Substitutions in a minibinder against an actinomycete ribonuclease H

Target, ribonuclease H from Actinomycetes: MILAATDGATLPTNPGPAAWAFVLDDDGTPGVPVSGAIGWGTNQIAELTAVREVLKATTGPIEIRSDSLYAIKCLTIWHHRWRVNGWLNAKKRPVENRALIEEILGLLGGRDVRFVHVKAHQVGGDPYNAVADRAANAAARACRATRPPEPPFGELDLGLR

Starting minibinder, 63 residues: NEVEFDAREIFLIYLALLEELKKSGKASPEELEKLDAAFDKMIEELEKAHAGSDEIVYRFKNV

Predicted structure:
Amino acid sequence: MILAATDGATLPTNPGPAAWAFVLDDDGTPGVPVSGAIGWGTNQIAELTAVREVLKATTGPIEIRSDSLYAIKCLTIWHHRWRVNGWLNAKKRPVENRALIEEILGLLGGRDVRFVHVKAHQVGGDPYNAVADRAANAAARACRATRPPEPPFGELDLGLR
Amino acid sequence: NEVEFDAREIFLIYLALLEELKKSGKASPEELEKLDAAFDKMIEELEKAHAGSDEIVYRFKNV
């Protein structure tokens, strides 16, 4: 089973310059992380994108450690209800990030995937989460330096093509 | 010590109740909101029951 951690970041604001990262286990310790810029996005988009990217980079059974209960619950709990209610949230509005969530659910199909929630920024916390967090923040700082344009209203949740 | 969290049984209960409301003609917006709230509460109570565990594992499973 592959062991991975994912994290997303926005800096200095949310929404704002956003990035993702993941790291894989390398013989009992965190390996070299992988990261990328998103441009302008939310922390939710960044966390979901990190999961998408680790699934795209790997095959076979995988454990994904994440500090995002939002991403975990979208992918393991809430989408069941959304599929039968037409993708509406509790306020009866379209669920945010639907297209990205559906893409990830497609990558999860037929694959043995388990999610473990870890607490972020803990002394003595999960070392894989710590590496992913540092990589995501470094990538968000780099993304901020490129001055990504803020999308027009109504297009924020479509920053992923 | 890890505990596996699988919300699928809670979701199947939700579906059965939803279908009964629809079949009985009682699927009003108010009753559907109560059902959605009950689903969320069942998930919360299951998570609380595992809160004393070392690690909660969430599984992706098709329904």

The site has two parts. A helical face of the target, carrying Lys73, Ile77, His80, Arg81 and Val84, meets the binder's two helices. Beside it, a target strand running through Arg114, Phe115 and Val116 pairs with the binder's single strand. All structures and effects on binding here are computed predictions, and none has been measured. Each variant is made from the incumbent, the best design so far, and compared with it.

1. The binder is changed by Glu2→Ala, with no net effect on predicted binding. Glu2, in the N-terminal loop, forms a salt bridge with target Arg114, while alanine makes no lasting contact. The bridge seems dispensable, and the starting design remains the incumbent.

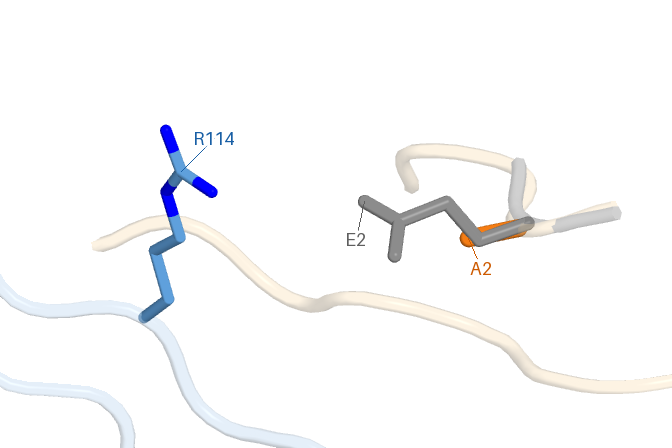
Glu2→Ala near target Arg114, with the old side chain gray, the new one orange and target residues blue. Here and below, any dashes link polar atoms that lie close in one sampled model; the text goes by what most predictions agree on, which may be fewer bonds.

2. Phe5→Leu + Glu47→Ser + Val57→Thr is evaluated next, and is predicted to bind much more weakly than the incumbent. Before the change, loop residue Phe5 rests on target Ile77, Glu47 in helix 2 pairs with target Lys73, and strand residue Val57 lies against target Arg114. The variant has no reliable placement on the target. Reduced hydrophobic cover and a lost charge pair could both matter, but their effects cannot be separated.

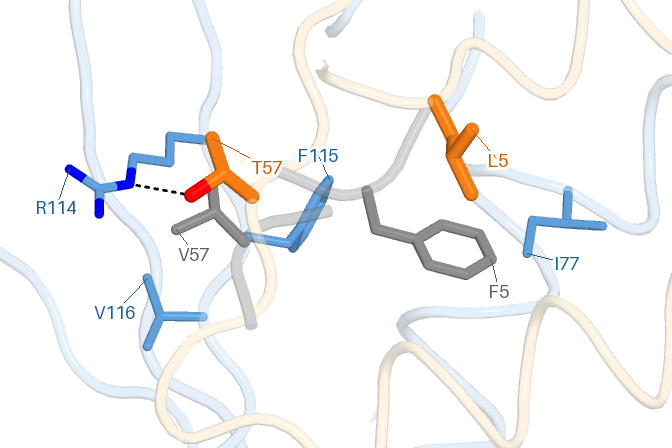
Val57→Thr and Phe5→Leu, with target Ile77, Arg114, Phe115 and Val116.

3. Against the target, Arg59→His makes for an essentially unchanged binder in the prediction. On the binder's strand, arginine bridges to target Asp112 and leans on target Arg114. Histidine keeps only the second contact, so this salt bridge also appears to add little. The incumbent stays.

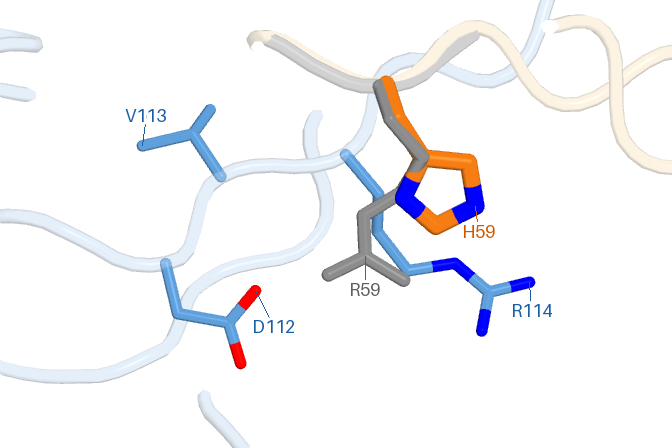
Arg59→His beside target Asp112, Val113 and Arg114.

4. The Glu2→Phe variant is set against the incumbent, and its modelled binding is indistinguishable. The ring only grazes target Arg114 where glutamate forms a salt bridge, and binder Lys61 gains a backbone hydrogen bond with target His80. With small and bulky replacements both tolerated, position 2 looks peripheral. Glutamate is retained.

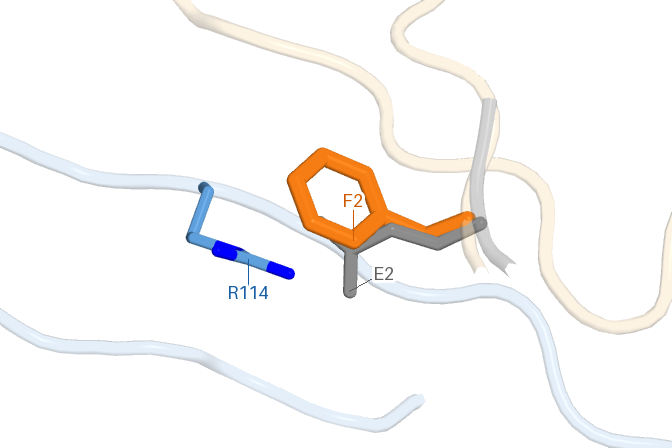
Glu2→Phe next to target Arg114.

5. With Tyr58→Gln, predicted binding weakens sharply. Tyr58 sits on the binder's strand, its backbone hydrogen-bonded to that of target Phe115 and its ring against target Leu69, Ile72, Thr76 and Ile77. With glutamine, no dependable complex emerges. A flexible polar side chain probably cannot cover this largely hydrophobic patch as a broad ring does.

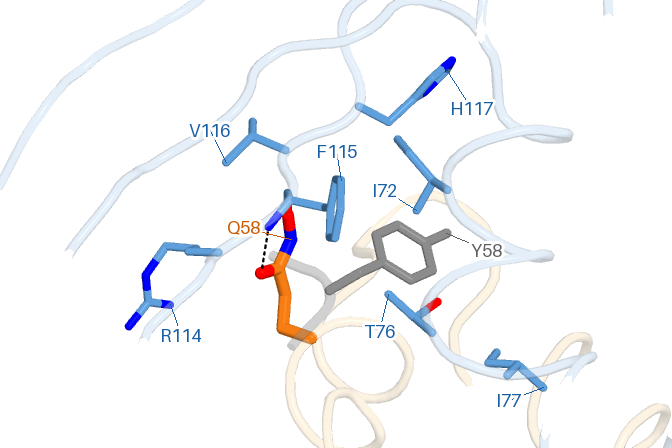
Tyr58→Gln among target Ile72, Thr76, Ile77 and Phe115.

6. The binder bearing Asp40→Thr + Tyr58→Met + Phe60→Val falls far short of the incumbent in predicted binding. Asp40 in helix 2 loses the charge that pairs with target Arg81, and Tyr58 loses its ring. So does Phe60, a loop residue that contacts target His79, Leu105 and Leu108 and shares a backbone hydrogen bond with target Val113. The variant's position is uncertain. Removing two aromatic anchors is a plausible cause, though no one substitution can be blamed.

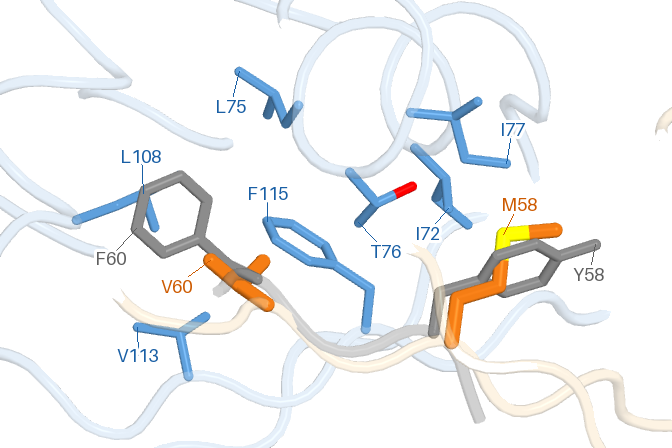
Tyr58→Met and Phe60→Val, with target Ile72, Thr76, Leu108, Val113 and Phe115.

7. Changing the binder by Asp40→Asn leaves expected binding about where it was. The salt bridge to target Arg81 becomes a hydrogen bond, and binder Phe11 now also touches that arginine. A neutral polar group of the same length seems sufficient here. With nothing gained, the incumbent keeps aspartate.

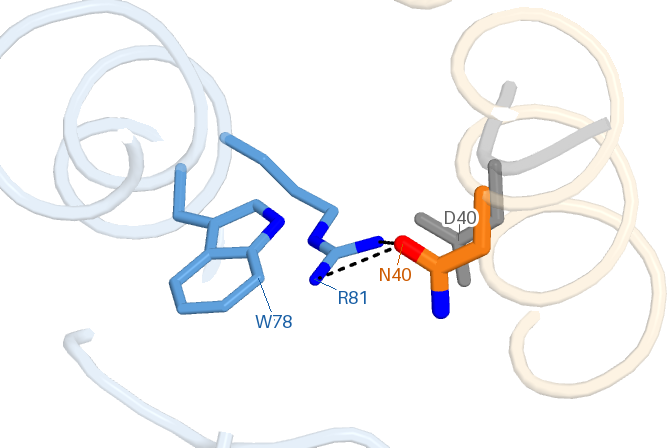
Asp40→Asn near target Trp78 and Arg81.

8. Glu55→Phe, on evaluation, is predicted to bind about as strongly as the incumbent. In the loop before the binder's strand, both side chains lie against target Val116. The more hydrophobic ring finds no additional partner, which may be why it brings no benefit. It is not kept.

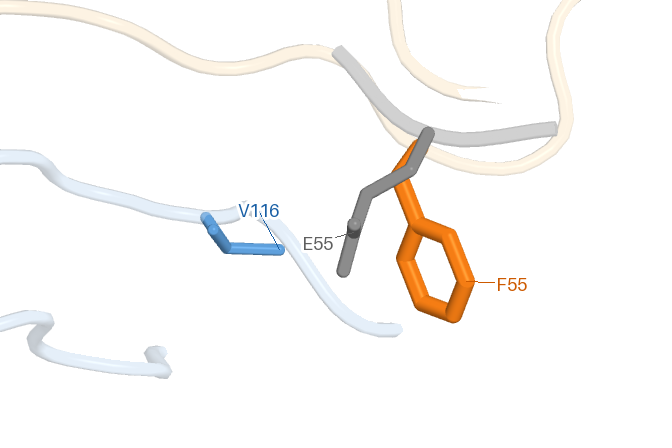
Glu55→Phe against target Val116.

9. Phe11→Ile makes for a much better predicted binder. In helix 1, phenylalanine contacts target His80 and Val84, whereas isoleucine contacts only His80. Elsewhere, binder Ile56 gains a backbone hydrogen bond with target His117, extending the strand pairing. The smaller side chain may let the whole binder settle more favorably, even though it touches less itself. This variant becomes the incumbent.

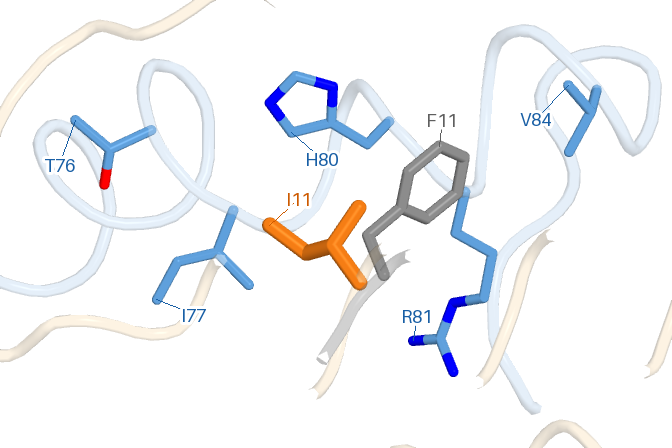
Phe11→Ile, with target Ile77, His80, Arg81 and Val84.

10. The Asp36→Ile variant is compared with the new incumbent, and its computed binding is far inferior. Asp36, in helix 2, has a backbone hydrogen bond with target Arg81 and a salt bridge to target Lys92. Isoleucine cannot form that bridge, and the variant has no well-defined binding position. In this incumbent, the polar contacts may help hold the helix in place.

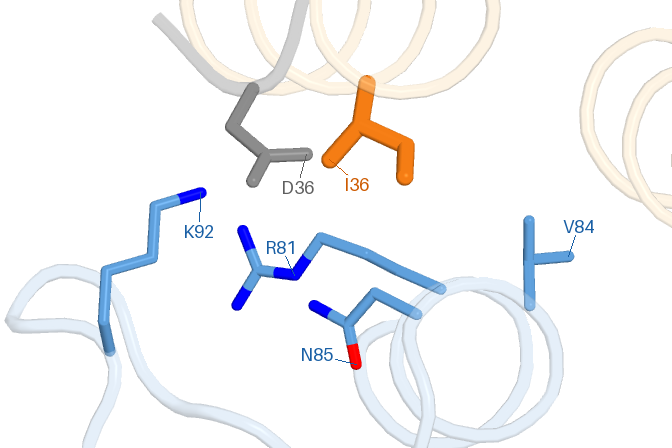
Asp36→Ile near target Arg81, Val84, Asn85 and Lys92.

11. With Phe5→Glu, predicted binding drops steeply. Phenylalanine covers target Ile77, while glutamate finds no stable partner. Other contacts shift as well: binder Asp36 lies against target Arg81, binder Glu55 pairs with target Arg65, and binder Glu2 leaves both target Arg114 and the like-charged target Glu63. These changes apparently do not make up for the lost hydrophobic contact.

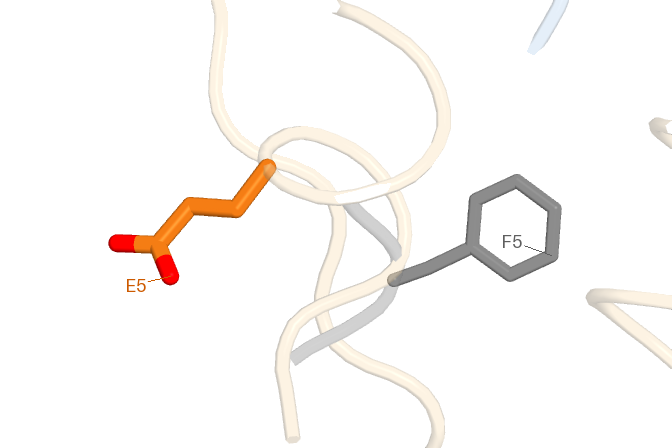
Phe5→Glu, with the old binder laid onto the new pose and no target residue close enough to be drawn.

12. The binder bearing Tyr14→Phe is predicted to underperform the incumbent by a wide margin. Tyr14 in helix 1 rests against target Arg81. Phenylalanine keeps that contact and adds target Val84, so the contacts do not explain the loss. Since only the hydroxyl is removed, that group presumably matters.

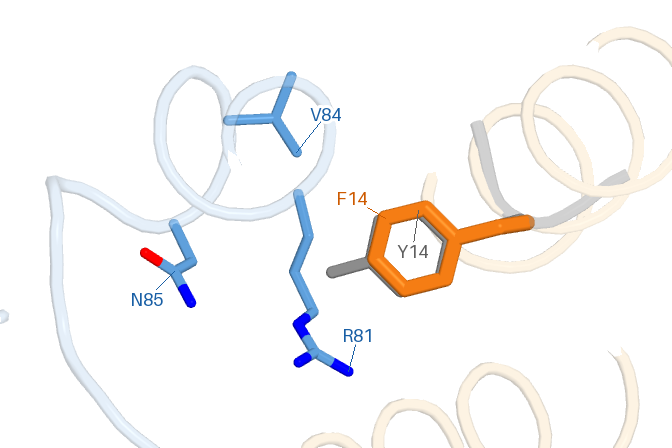
Tyr14→Phe beside target Arg81, Val84 and Asn85.

13. The binder is changed by Tyr14→Arg, and a severe impairment of predicted binding follows. The ring that lies on target Arg81 gives way to a flexible, positively charged chain, and no trustworthy pose results. Repulsion from Arg81 may contribute. Taken with the phenylalanine result, this suggests the position needs both ring and hydroxyl.

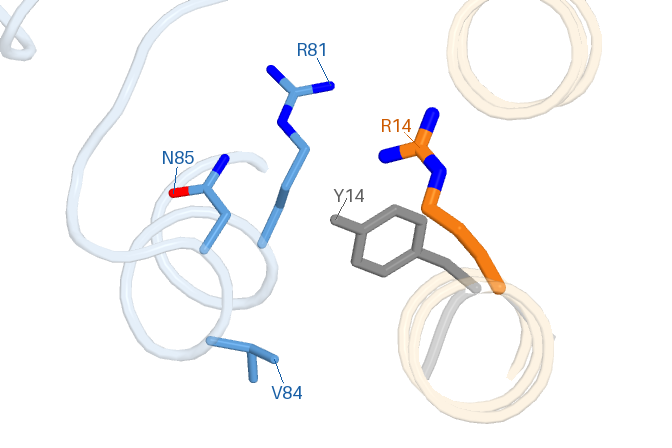
Tyr14→Arg facing target Arg81, Val84 and Asn85.

14. Glu2→Leu + Tyr14→Phe + Leu32→Phe is evaluated, and its expected binding is much weaker than the incumbent's. Leu2 only brushes target Arg114 and Val116, giving up glutamate's salt bridge to Arg114 along with its unfavorable closeness to target Glu63. Phe14 stays on target Arg81. In helix 2, Phe32 just reaches target Lys92, where leucine has no regular contact. Tyr14→Phe is very damaging alone and could account for the result; the other two substitutions do not rescue it.

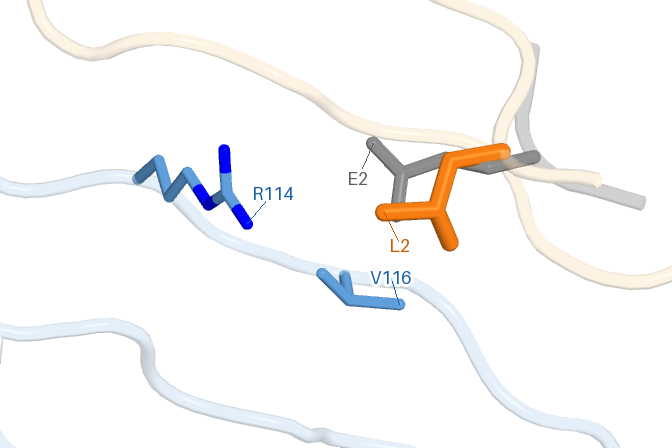
Glu2→Leu near target Arg114 and Val116.

15. Against the target, Ile56→Leu + Arg59→Lys + Lys61→Glu makes for a better binder in the prediction. Leu56 keeps the loop's backbone hydrogen bond with target His117. Arg59 presses against target Arg114, like charge to like charge, whereas lysine only skims Arg114, Val113 and Thr76 of the target. Glu61, in the C-terminal loop, retains just a light touch on target His80 in place of a backbone hydrogen bond.

Farther off, binder Tyr14 gains contact with target Val84, and binder Asp36 trades its backbone hydrogen bond with target Arg81 for packing against it and a hydrogen bond to target Asn85. Reduced repulsion along this positively charged surface may help, but no single substitution can take the credit. All three pass into the new incumbent.

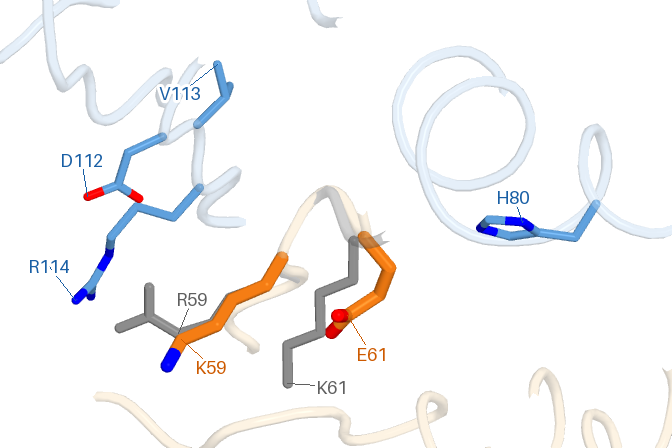
Arg59→Lys and Lys61→Glu, with target His80, Asp112, Val113 and Arg114.

16. The Asp36→Ile variant of this incumbent is set against it, and its predicted binding is superior. Aspartate here lies on target Arg81 and hydrogen-bonds to target Asn85, while isoleucine fits against Arg81, Val84 and Asn85 of the target. Binder Tyr14 moves from target Arg81 to target His80, packing against it and hydrogen-bonding to its backbone. Binder Leu32 reaches target Val84, and binder Ala7 and Tyr58 lose touch with target Ile77.

The same substitution is very harmful in variant 10. The likely difference is that Asp36 no longer holds a salt bridge to target Lys92, so hydrophobic packing now comes at less cost. This variant becomes the incumbent.

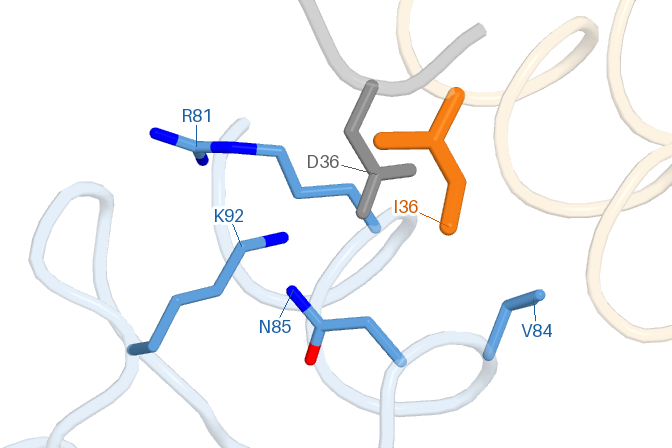
Asp36→Ile with target Arg81, Val84, Asn85 and Lys92.

17. With Leu32→Lys + Asp40→Glu + Asn62→Asp, modelled binding weakens greatly. In the incumbent, Leu32 contacts target Val84 and Asp40 bridges to target Arg81. Asn62, in the C-terminal loop, lies on target Gly110 and hydrogen-bonds to the backbone of target Gly110 and Arg111. The variant cannot be placed with confidence. Aspartate lacks asparagine's hydrogen-bond donor, and glutamate may be too long for the bridge, but neither idea is tested alone.

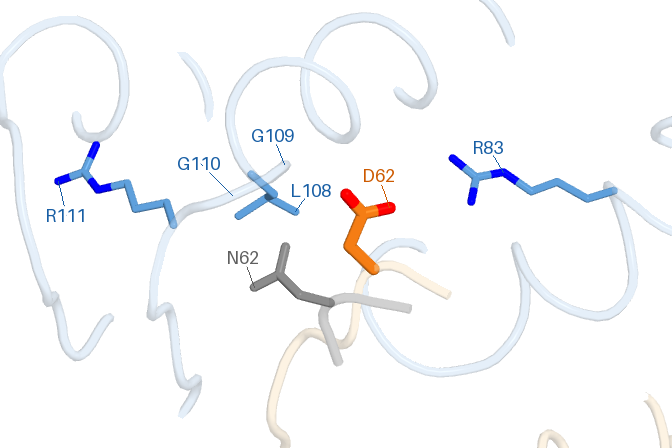
Asn62→Asp near target Gly109, Gly110 and Arg111.

18. The binder bearing Tyr58→Ile does far worse than the incumbent in the prediction. Tyrosine covers target Leu69, Ile72 and Thr76 while pairing its backbone with target Phe115; isoleucine yields no convincing complex. It is hydrophobic and suits a strand, yet fares as poorly as glutamine, so the ring's reach and flat shape are probably what count.

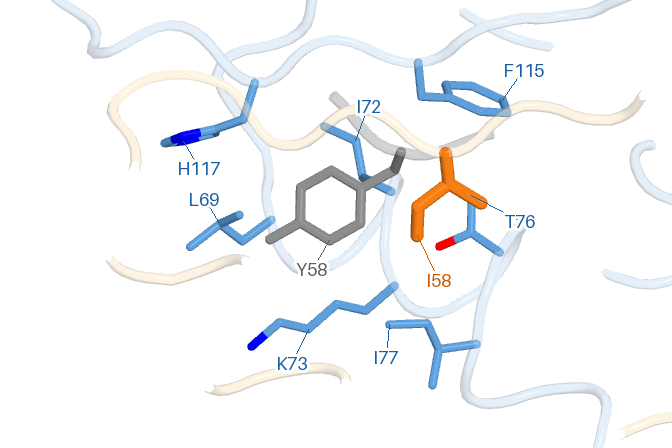
Tyr58→Ile among target Leu69, Ile72, Thr76 and Phe115.

19. The binder is changed by Leu32→Lys, with no net effect on expected binding. Lysine still lies against target Val84, presumably using its hydrocarbon stem much as leucine does. This suggests that the loss in variant 17 involves position 40, position 62 or the combination. The incumbent keeps leucine.

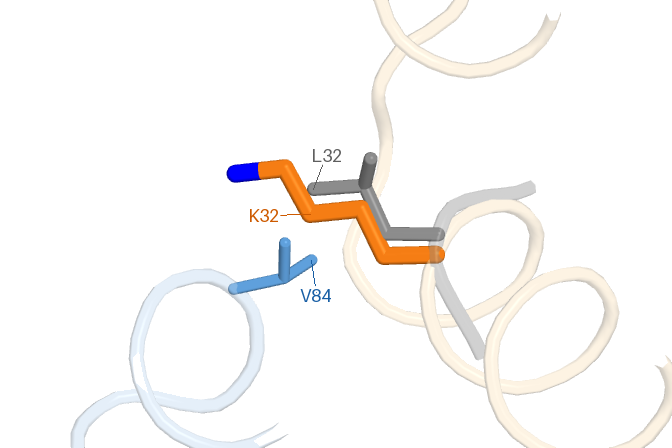
Leu32→Lys against target Val84.

The best design overall is variant 16, carrying Phe11→Ile + Asp36→Ile + Ile56→Leu + Arg59→Lys + Lys61→Glu. Its interface is confidently modelled, and it is predicted to bind far better than the starting design.

Final sequence: NEVEFDAREIILIYLALLEELKKSGKASPEELEKLIAAFDKMIEELEKAHAGSDELVYKFENV

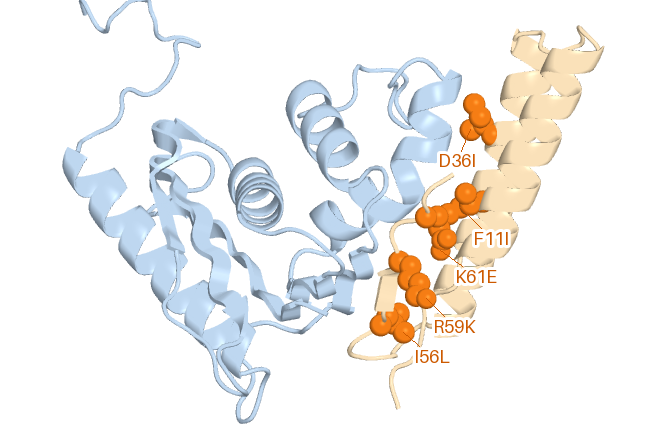
The whole final complex, with the target pale blue, the binder pale orange and side chains that differ from the start as orange spheres.

The predictions favor a binder that grips both parts of the site. Along the target's strand, binder positions 56, 58 and 60 supply backbone hydrogen bonds to His117, Phe115 and Val113. Position 58 favors tyrosine over the target's Leu69, Ile72 and Thr76. Binder Phe60 and Asn62 meet the target's Leu108 to Arg111 stretch and seem worth keeping, although they are changed only in combinations.

On the helical face, the predictions favor Phe5 over target Ile77, isoleucine rather than phenylalanine at 11, and tyrosine with its hydroxyl at 14, these last two against target His80. Position 40 accepts aspartate or asparagine toward target Arg81. Isoleucine at 36 suits the surface around target Val84, but only after the changes at 56, 59 and 61. Binder positions 2, 32, 55 and 59 tolerate the single substitutions tried. The changes to avoid are removing the ring at 58, placing a negative charge at 5, replacing Tyr14, and assuming that a substitution behaves alike in every background.